# Substitutions in a minibinder for a YkuD domain-containing protein

The target is a YkuD domain-containing protein from Chroococcaceae.

Target sequence: MPSIEFYLQLPLNPRLSLIYGYLLIKRRPQDAGIKMLATSGTVGHQCAGSWTRKRRGPLPPSGAIGAHKYTVSTQRLWLPHVKGVEGSFYAIAPFSVQLGSVTRGDFGIHFDANVPGSAGCIVIPQQAHWDLFCQLMQEFRDAGIQQIPLAVYYST

Starting binder sequence: MPFSLESEEFILYDKALERIFERAFGSDPKAYKSLGKSEIKEKFTPEEKKIFEKHESVAMAFLAR

Here is the predicted structure of the unmutated complex.
Amino acid sequence: MPSIEFYLQLPLNPRLSLIYGYLLIKRRPQDAGIKMLATSGTVGHQCAGSWTRKRRGPLPPSGAIGAHKYTVSTQRLWLPHVKGVEGSFYAIAPFSVQLGSVTRGDFGIHFDANVPGSAGCIVIPQQAHWDLFCQLMQEFRDAGIQQIPLAVYYST
Amino acid sequence: MPFSLESEEFILYDKALERIFERAFGSDPKAYKSLGKSEIKEKFTPEEKKIFEKHESVAMAFLAR
Repeated sequence: MPSIEFYLQLPLNPRLSLIYGYLLIKRRPQDAGIKMLATSGTVGHQCAGSWTRKRRGPLPPSGAIGAHKYTVSTQRLWLPHVKGVEGSFYAIAPFSVQLGSVTRGDFGIHFDANVPGSAGCIVIPQQAHWDLFCQLMQEFRDAGIQQIPLAVYYST
Repeated sequence: MPFSLESEEFILYDKALERIFERAFGSDPKAYKSLGKSEIKEKFTPEEKKIFEKHESVAMAFLAR
């Protein structure tokens, strides 16, 4: 069963430059996996607890979404008119999560073409990694796998 | 009723829009990435513009939340 994990270090205080982590993609649980440089959130909003900041903070970590489990759809969407995406997009479910009084949602995984970072989506900045990600998603879909478990881990 | 990005109806719009862009600009995204929205839509038939605008409306409403 394939799986995706996202790792990002979020310091106590925000940095002046974008912080990068990585996606780890496994075709099977026993595989070492494929690491791809990735990030989530905007410059200045990548710090401990920042995932409650709508359109600024990174994707909420798996521990913050209660009983929900993230999944990534293998269905490719094509969003040419969405700034920052301008191409293929893979949606993350659940489409909305409650974080105290704040609701966030509408997350996905896409290429980071122009402006570094994201409003919450996980973005891959390297074209070679993005091409491989899309190839893997198609491989999984061709094998009949429609949703892939995603776990999101932040450390200080 | 608003579509989700994975509804069957939106997926049909999404596939139609990709075919429209391929017809109008070919397979190279550089042909349209530097263009403004009005320049892009100038290449479309009236029906193609409607598909683009509907797809855009759904995507922007979803990603704005």

Every statement about binding here rests on an assessment of predicted structures, so structures and outcomes alike are computed, not measured.

## Variant 1: p.Leu5Gln/p.Glu6Arg/p.Lys33Arg

The starting design is our first baseline. In its first helix, Leu5 rests against target Leu77 and Glu6 hydrogen-bonds to target Ser73, while Lys33, in a loop, grazes target Glu86. They become glutamine, arginine and arginine, respectively.

The variant comes out behind in the prediction and is dropped. It cannot be placed reliably on the target, so we have no new contacts to read. Putting a polar amide against a leucine is a plausible cost, but the three substitutions cannot be separated here.

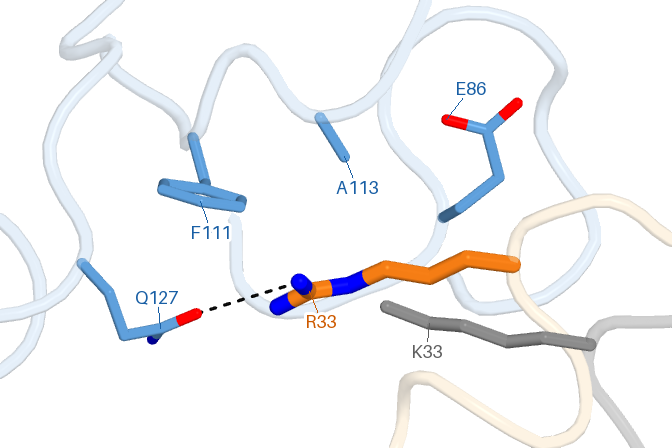
Binder substitution p.Lys33Arg, with the old side chain in gray, the new one in orange, and target Glu86, Phe111, Ala113 and Gln127 in blue. Dashes in these pictures mark polar contacts in a single prediction; the text counts only contacts that most of the models share.

## Variant 2: p.Leu17Met/p.Glu18Tyr/p.His55Thr

In the binder's second helix, Leu17 lies against target Trp78 and Pro80, and Glu18 touches the same tryptophan while forming a salt bridge with target Arg76. His55, in the fourth helix, contacts target Leu79 and His81 and hydrogen-bonds to both His81 and the Trp78 backbone.

With methionine, tyrosine and threonine in their places, predicted affinity falls, and the baseline stands. No dependable binding arrangement emerges. Tyrosine lacks the charge for the salt bridge and threonine lacks histidine's reach, so several contacts may be failing together.

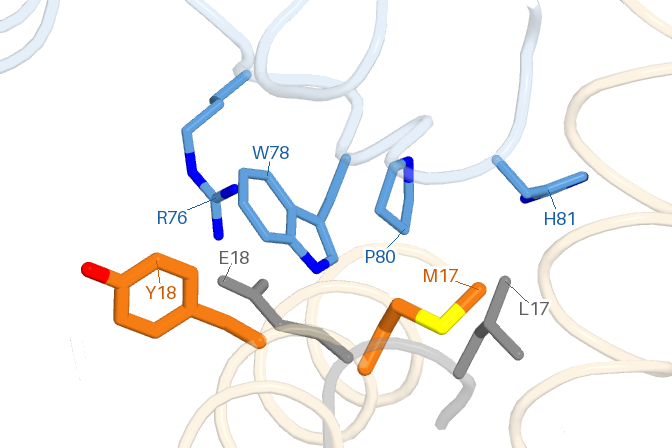
Binder substitutions p.Glu18Tyr and p.Leu17Met with target Arg76, Trp78, Pro80 and His81.

## Variant 3: p.Ala64Gln

Ala64, near the end of the binder's fourth helix, has no consistent partner on the target. Glutamine gives it a longer, polar side chain.

The substitution is predicted to be harmless, but brings no advantage and is not kept. Gln64 just brushes target Asp106, probably too marginal a contact to matter.

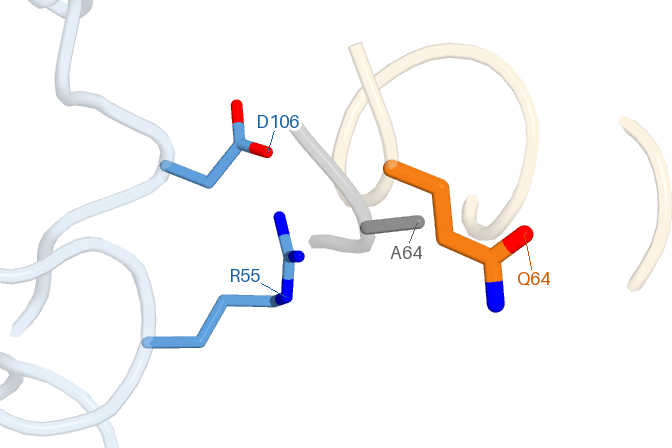
Binder substitution p.Ala64Gln with target Arg55 and Asp106.

## Variant 4: p.Leu5Ile/p.Phe52Ala/p.Glu56Leu

Binder Leu5, which touches target Leu77, becomes its beta-branched isomer. Phe52 and Glu56, a turn apart on the binder's fourth helix and both against target His81, become alanine and leucine.

This is a predicted loss, with no well-defined complex, so the starting design stays. I suspect the surroundings of target His81, which lose both an aromatic ring and a carboxylate, although the altered shape at binder position 5 could also contribute.

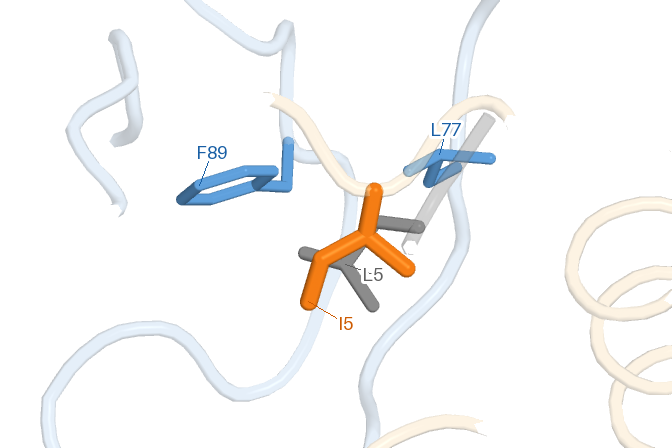
Binder substitution p.Leu5Ile, superimposed on the baseline pose, with target Leu77 and Phe89.

## Variant 5: p.Phe21Tyr

Phe21, in the binder's second helix, sits against target Trp78 and Pro80. Tyrosine keeps the ring and adds a hydroxyl.

The variant is predicted to bind better and becomes the baseline. Tyr21 touches the same two residues, while binder Tyr32 loses its contact with target Trp78. The contacts do not explain the gain, though a hydroxyl may suit a ring edge that is partly exposed to water.

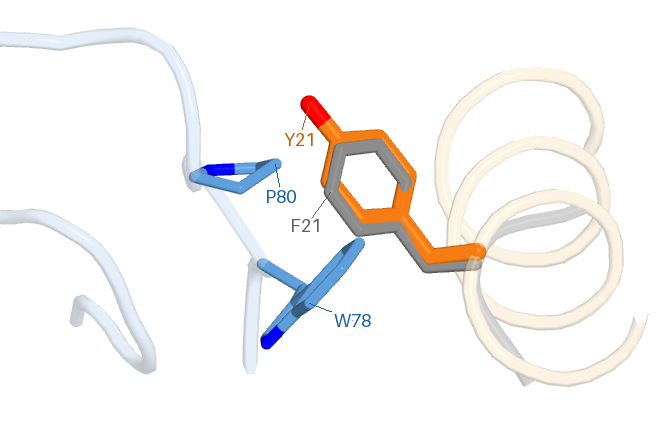
Binder substitution p.Phe21Tyr with target Trp78 and Pro80.

## Variant 6: p.Glu6Phe

In this baseline, binder Glu6 hydrogen-bonds to target Ser73 and Gln147. Phenylalanine replaces its carboxylate with a nonpolar ring.

Predicted affinity is essentially unchanged, and Glu6 stays. Phe6 settles against target Ser73, Ala91 and Phe95, so the added packing seems roughly to pay for the lost hydrogen bonds.

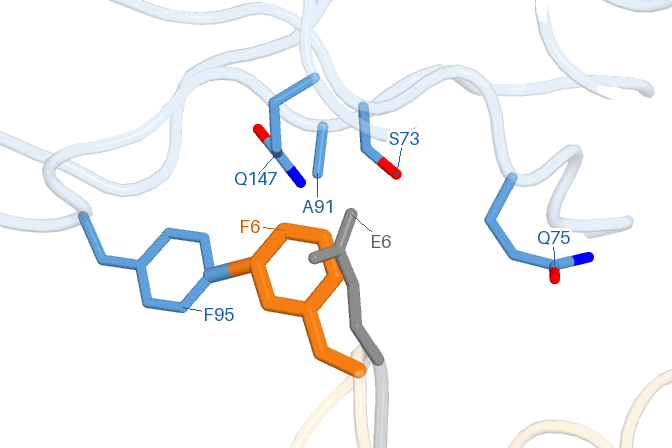
Binder substitution p.Glu6Phe with target Ser73, Gln75, Ala91, Phe95 and Gln147.

## Variant 7: p.Asp14Ser/p.Ala59Val/p.Phe62Glu

Asp14, in the binder's second helix, contacts target Leu77 and Trp78 and hydrogen-bonds to the Trp78 backbone. In the fourth helix, Ala59 only skims target Leu79, His81 and Val82, and Phe62 grazes target Asp106. The replacements are serine, valine and glutamate.

The result is a large predicted gain, and all three enter the baseline. Val59 now fits against target Leu79 and His81, whereas Ser14 only brushes target Trp78, as Glu62 does target Phe95 and Asp106. Elsewhere, binder Phe3 and Leu63 pick up target Phe95, and binder Tyr32 returns to Trp78. Binder Phe10, His55 and Leu63 give up target Leu77, Leu79 and Phe89, respectively.

Valine filling space that alanine leaves empty is an attractive explanation, as is removing a partly buried charge at position 14. Neither is tested alone, so the credit belongs to the set.

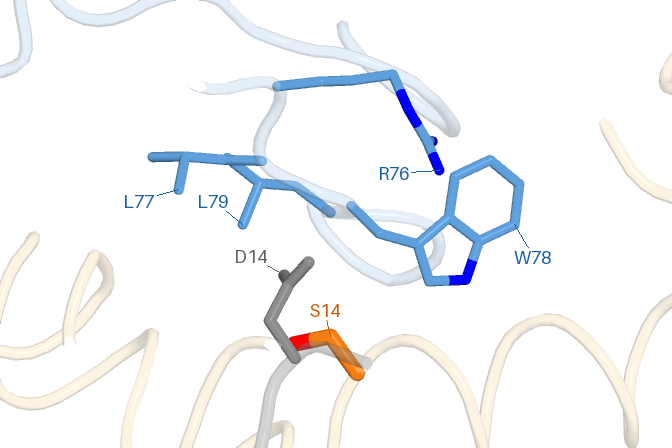
Binder substitution p.Asp14Ser with target Arg76, Leu77, Trp78 and Leu79.

## Variant 8: p.Glu18Ile

Binder Glu18 pairs with target Arg76 and leans on target Trp78. Isoleucine offers hydrocarbon surface without the charge.

The substitution is predicted to be harmful and is set aside. Ile18 still touches the tryptophan, which points to the missing salt bridge as the likely cost.

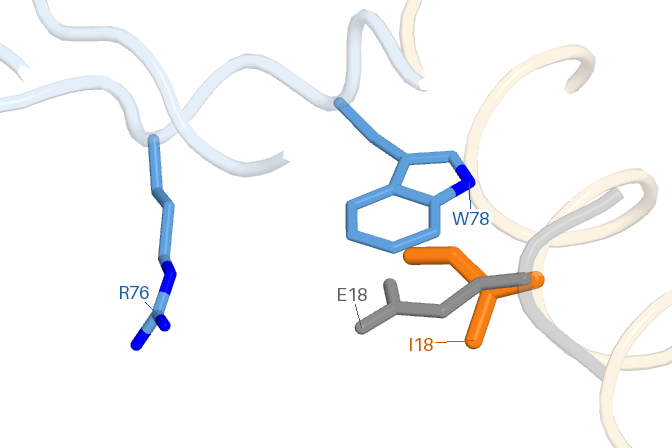
Binder substitution p.Glu18Ile with target Arg76 and Trp78.

## Variant 9: p.Ile40Val

Ile40, in the binder's third helix, makes no persistent contact with the target. Valine shortens it by one carbon.

Predicted affinity falls sharply, and Ile40 is retained. The variant has no trustworthy placement on the target, and interface contacts cannot account for that. Perhaps the isoleucine helps hold the binder's helices in register.

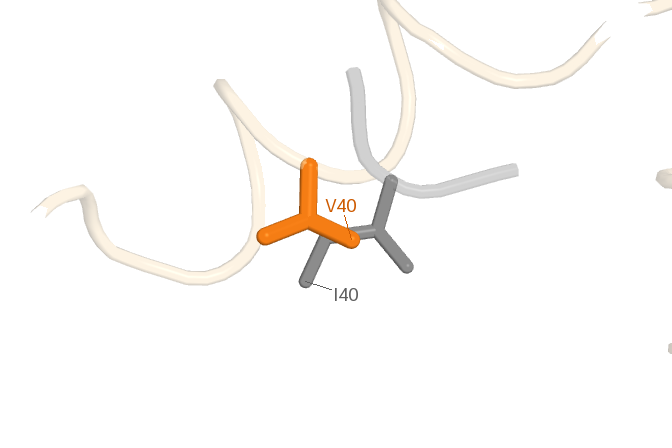
Binder substitution p.Ile40Val, superimposed on the baseline pose, with no target residue near enough to draw.

## Variant 10: p.Tyr32Trp

From a binder loop, Tyr32 reaches target Trp78. Tryptophan keeps the position aromatic but enlarges it.

This variant comes out far behind in the prediction and is discarded. Its binding geometry is unresolved. Since binder Leu17, Glu18 and Tyr21 also gather around target Trp78, there may be no room for a second indole.

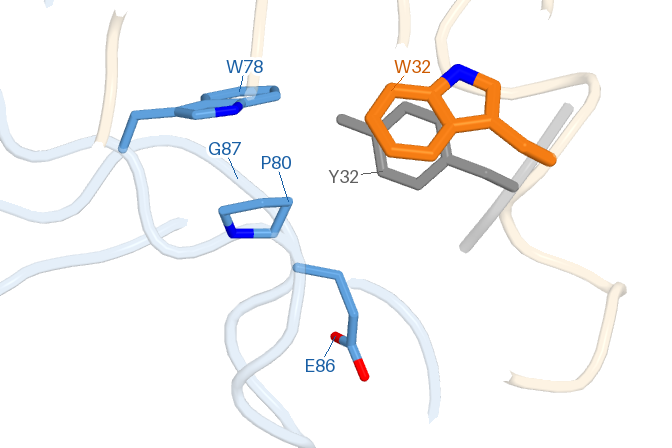
Binder substitution p.Tyr32Trp, overlaid on the baseline pose, with target Trp78, Pro80, Glu86 and Gly87.

## Variant 11: p.Pro29Arg

Binder Pro29 is a loop residue with no regular target partner. Arginine replaces its rigid ring with a long, charged side chain.

The predicted loss is large, and the baseline is unchanged. With no reliable complex to inspect, I can only infer that proline's restraint on the backbone helps shape the loop carrying binder Tyr32.

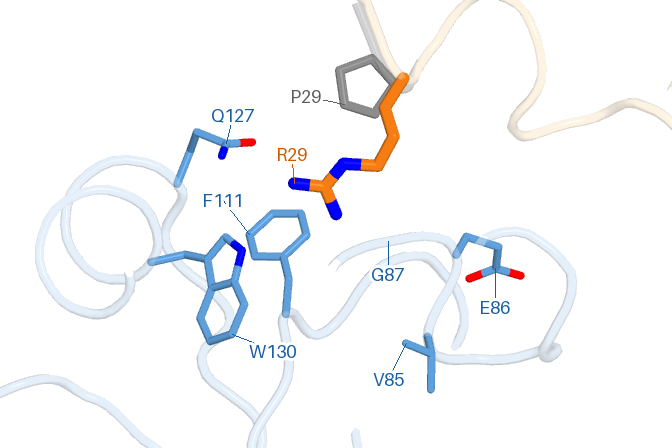
Binder substitution p.Pro29Arg with target Val85, Glu86, Gly87, Phe111, Gln127 and Trp130.

## Variant 12: p.Leu17Met

Binder Leu17 touches both target Trp78 and Pro80. Here the methionine from variant 2 is introduced alone.

The variant is predicted to bind much worse, so leucine stays. Met17 keeps the tryptophan contact but loses the proline. The branched leucine probably fills this spot better than a flexible, unbranched chain of similar size.

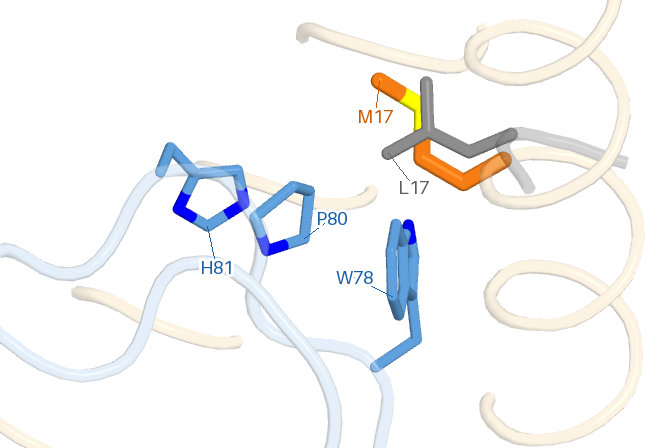
Binder substitution p.Leu17Met with target Trp78, Pro80 and His81.

## Variant 13: p.Leu5Phe

Binder Leu5, resting on target Leu77, is exchanged for the larger, flatter phenylalanine.

Predicted affinity falls steeply, and the substitution is not adopted. Yet Phe5 keeps Leu77 and adds target Phe95. Binder Phe10 and His55 also regain target Leu77 and Leu79, and binder Ser14 hydrogen-bonds to the target's Trp78 backbone. These additions do not explain the loss. The ring may impose strain, and a longer contact list need not mean a better fit.

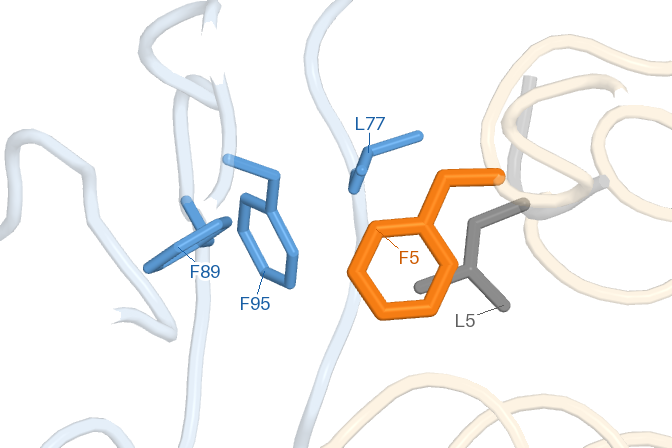
Binder substitution p.Leu5Phe with target Leu77, Phe89 and Phe95.

## Variant 14: p.Phe52Arg

The ring of binder Phe52 lies against target His81. Arginine puts a flexible, positively charged side chain there.

The substitution is predicted to be very harmful, and Phe52 remains. No convincing docked arrangement is found. The histidine may need a broad nonpolar neighbour, or the phenylalanine may also support the binder's own fold.

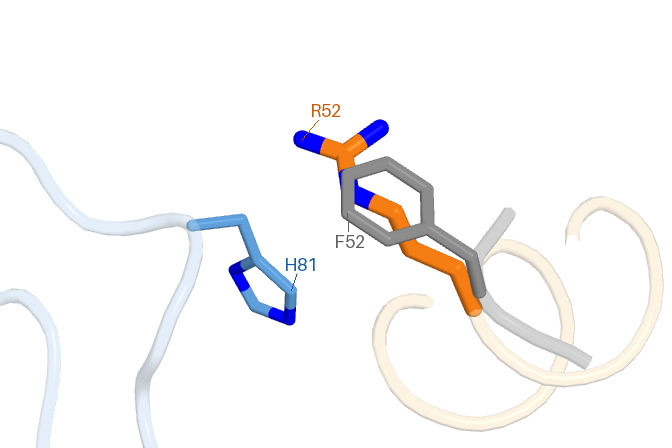
Binder substitution p.Phe52Arg, superimposed on the baseline pose, with target His81.

## Variant 15: p.Glu18Arg

This substitution reverses the charge of binder Glu18, the salt-bridge partner of target Arg76 and a neighbour of target Trp78.

A large predicted loss follows, and glutamate is kept. Arg18 still contacts the tryptophan, but brings its positive charge close to Arg76. Isoleucine merely removes the attraction, whereas arginine presumably adds repulsion, which fits the heavier penalty.

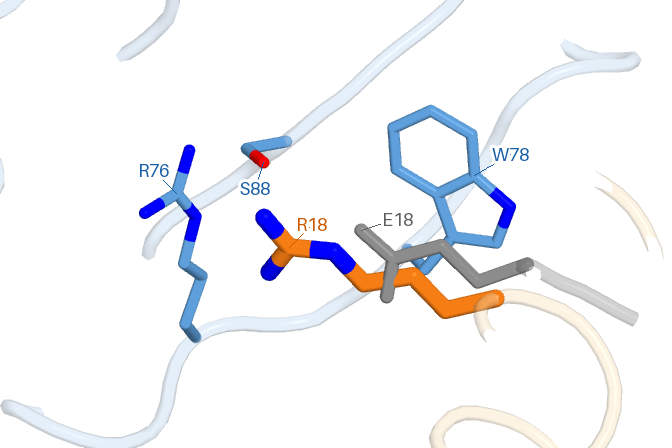
Binder substitution p.Glu18Arg with target Arg76, Trp78 and Ser88.

## Variant 16: p.Leu17Phe/p.Phe52Met/p.Glu56Thr

Binder Leu17, against target Trp78 and Pro80, becomes phenylalanine. Binder Phe52 and Glu56, both touching target His81, become methionine and threonine.

The combination comes out far behind in the prediction and goes no further. Its position on the target is uncertain. Positions 17 and 52 are each sensitive to other single substitutions, so either could be responsible, and a contribution from Thr56 cannot be excluded.

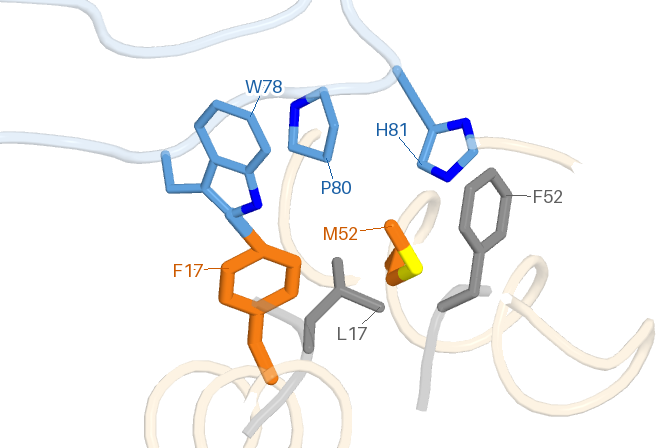
Binder substitutions p.Leu17Phe and p.Phe52Met with target Trp78, Pro80 and His81.

## Variant 17: p.Glu18Asp/p.Phe52Leu/p.Glu56Thr

Binder Glu18, which engages target Arg76 and Trp78, is shortened to aspartate. Beside target His81, binder Phe52 becomes leucine and Glu56 becomes threonine.

The variant is predicted to bind far worse and lacks a credible bound arrangement, so the baseline holds. Aspartate may be too short for the salt bridge, and leucine may be a poor stand-in for a ring, but the effects are confounded.

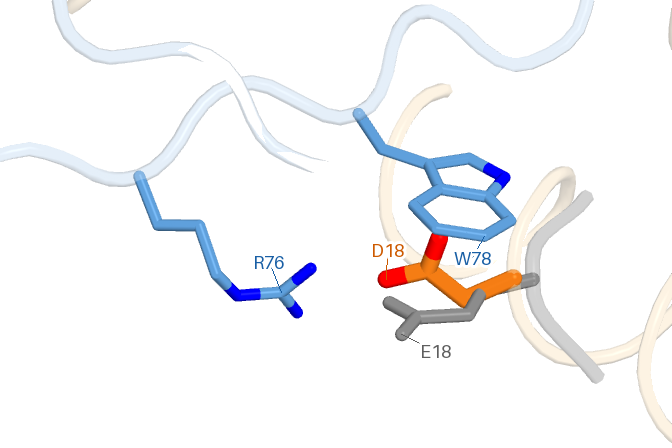
Binder substitution p.Glu18Asp, overlaid on the baseline pose, with target Arg76 and Trp78.

## Variant 18: p.Lys33Arg

In the current baseline, the binder's loop residue Lys33 lies against target Glu86. Arginine preserves the charge but spreads it over a flat guanidinium group.

Predicted affinity rises, and this becomes the baseline. Arg33 contacts target Phe111 and Ala113, makes a backbone hydrogen bond with target Asn114, and hydrogen-bonds to target Gln127. Its reach and additional donors probably let it engage this further patch. The same substitution is part of variant 1, whose predicted loss may therefore reflect the accompanying substitutions or the different background.

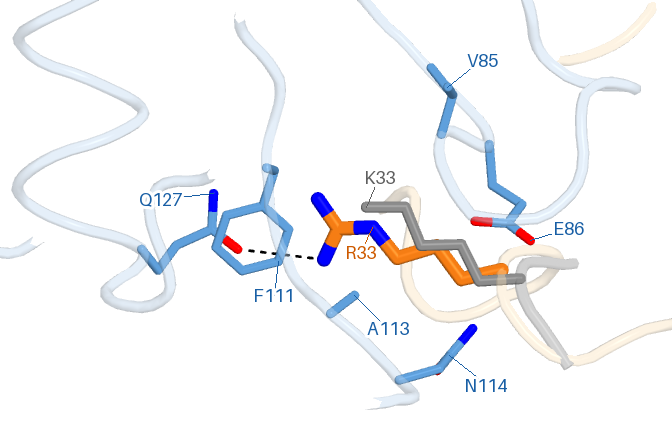
Binder substitution p.Lys33Arg with target Val85, Glu86, Phe111, Ala113, Asn114 and Gln127.

## Variant 19: p.Pro29Arg

Binder Pro29, still without a lasting target contact, is changed to arginine, now with Arg33 in the loop.

The substitution is predicted to be strongly harmful and is rejected. Arg29 finds no stable partner, and the binder moves on the target. Binder Arg33 loses target Phe111 and Ala113, and binder Glu6 loses target Gln75. Large predicted losses in both backgrounds support the idea that proline acts indirectly, by organizing the loop.

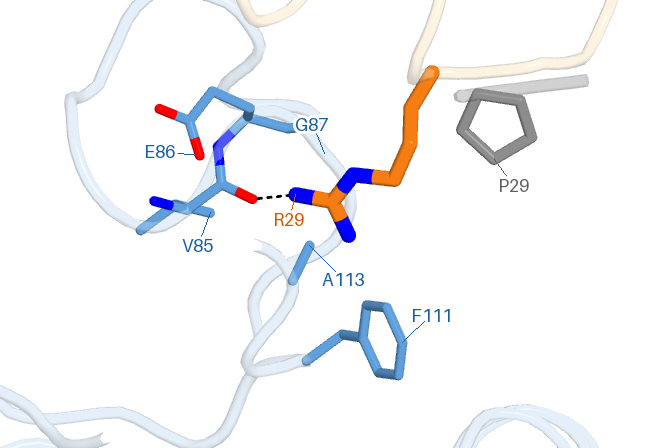
Binder substitution p.Pro29Arg with target Val85, Glu86, Gly87, Phe111 and Ala113.

## The resulting design: p.Asp14Ser/p.Phe21Tyr/p.Lys33Arg/p.Ala59Val/p.Phe62Glu

The best design is variant 18, which also carries the substitutions of variants 5 and 7. It is predicted to bind far better than the starting design, and its interface is modelled with confidence.

Final binder sequence: MPFSLESEEFILYSKALERIYERAFGSDPKAYRSLGKSEIKEKFTPEEKKIFEKHESVVMAELAR

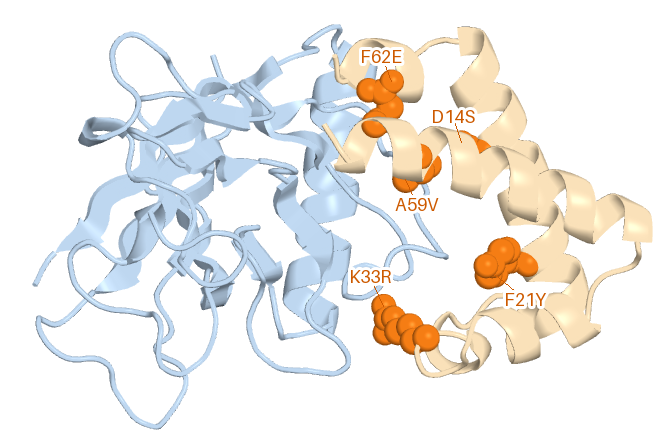
The whole final complex, with the target in pale blue, the binder in pale orange, and side chains that differ from the start as orange spheres.

## What the predictions favor

The predictions favor a close fit around the target loop from Gln75 to Val82. Target Trp78 is central, surrounded by binder Leu17, Glu18, Tyr21 and Tyr32. The preferred side chains are a branched leucine at 17, tyrosines at 21 and 32, and a glutamate at 18 to pair with target Arg76.

Target His81 is the other focus, met by binder Lys37, Phe52, His55, Glu56 and Val59. The favored arrangement has an aromatic ring at 52, a hydrogen-bonding histidine at 55 and a compact hydrophobe at 59, although only 52 is varied alone, and Val59 arrives together with Ser14 and Glu62.

Toward the edges, binder Leu5 suits target Leu77, binder Met60 and Leu63 cover target Val82, and arginine at binder position 33 reaches the patch around target Phe111 and Gln127. Binder positions 6 and 64 each tolerate the single substitution tried.

The predictions argue against removing or reversing the charge at binder position 18, adding bulk at 5 or 32, and replacing Leu17 or Phe52. They also favor leaving binder Pro29 and Ile40 alone, probably because these support the shape that presents the contact residues to the target.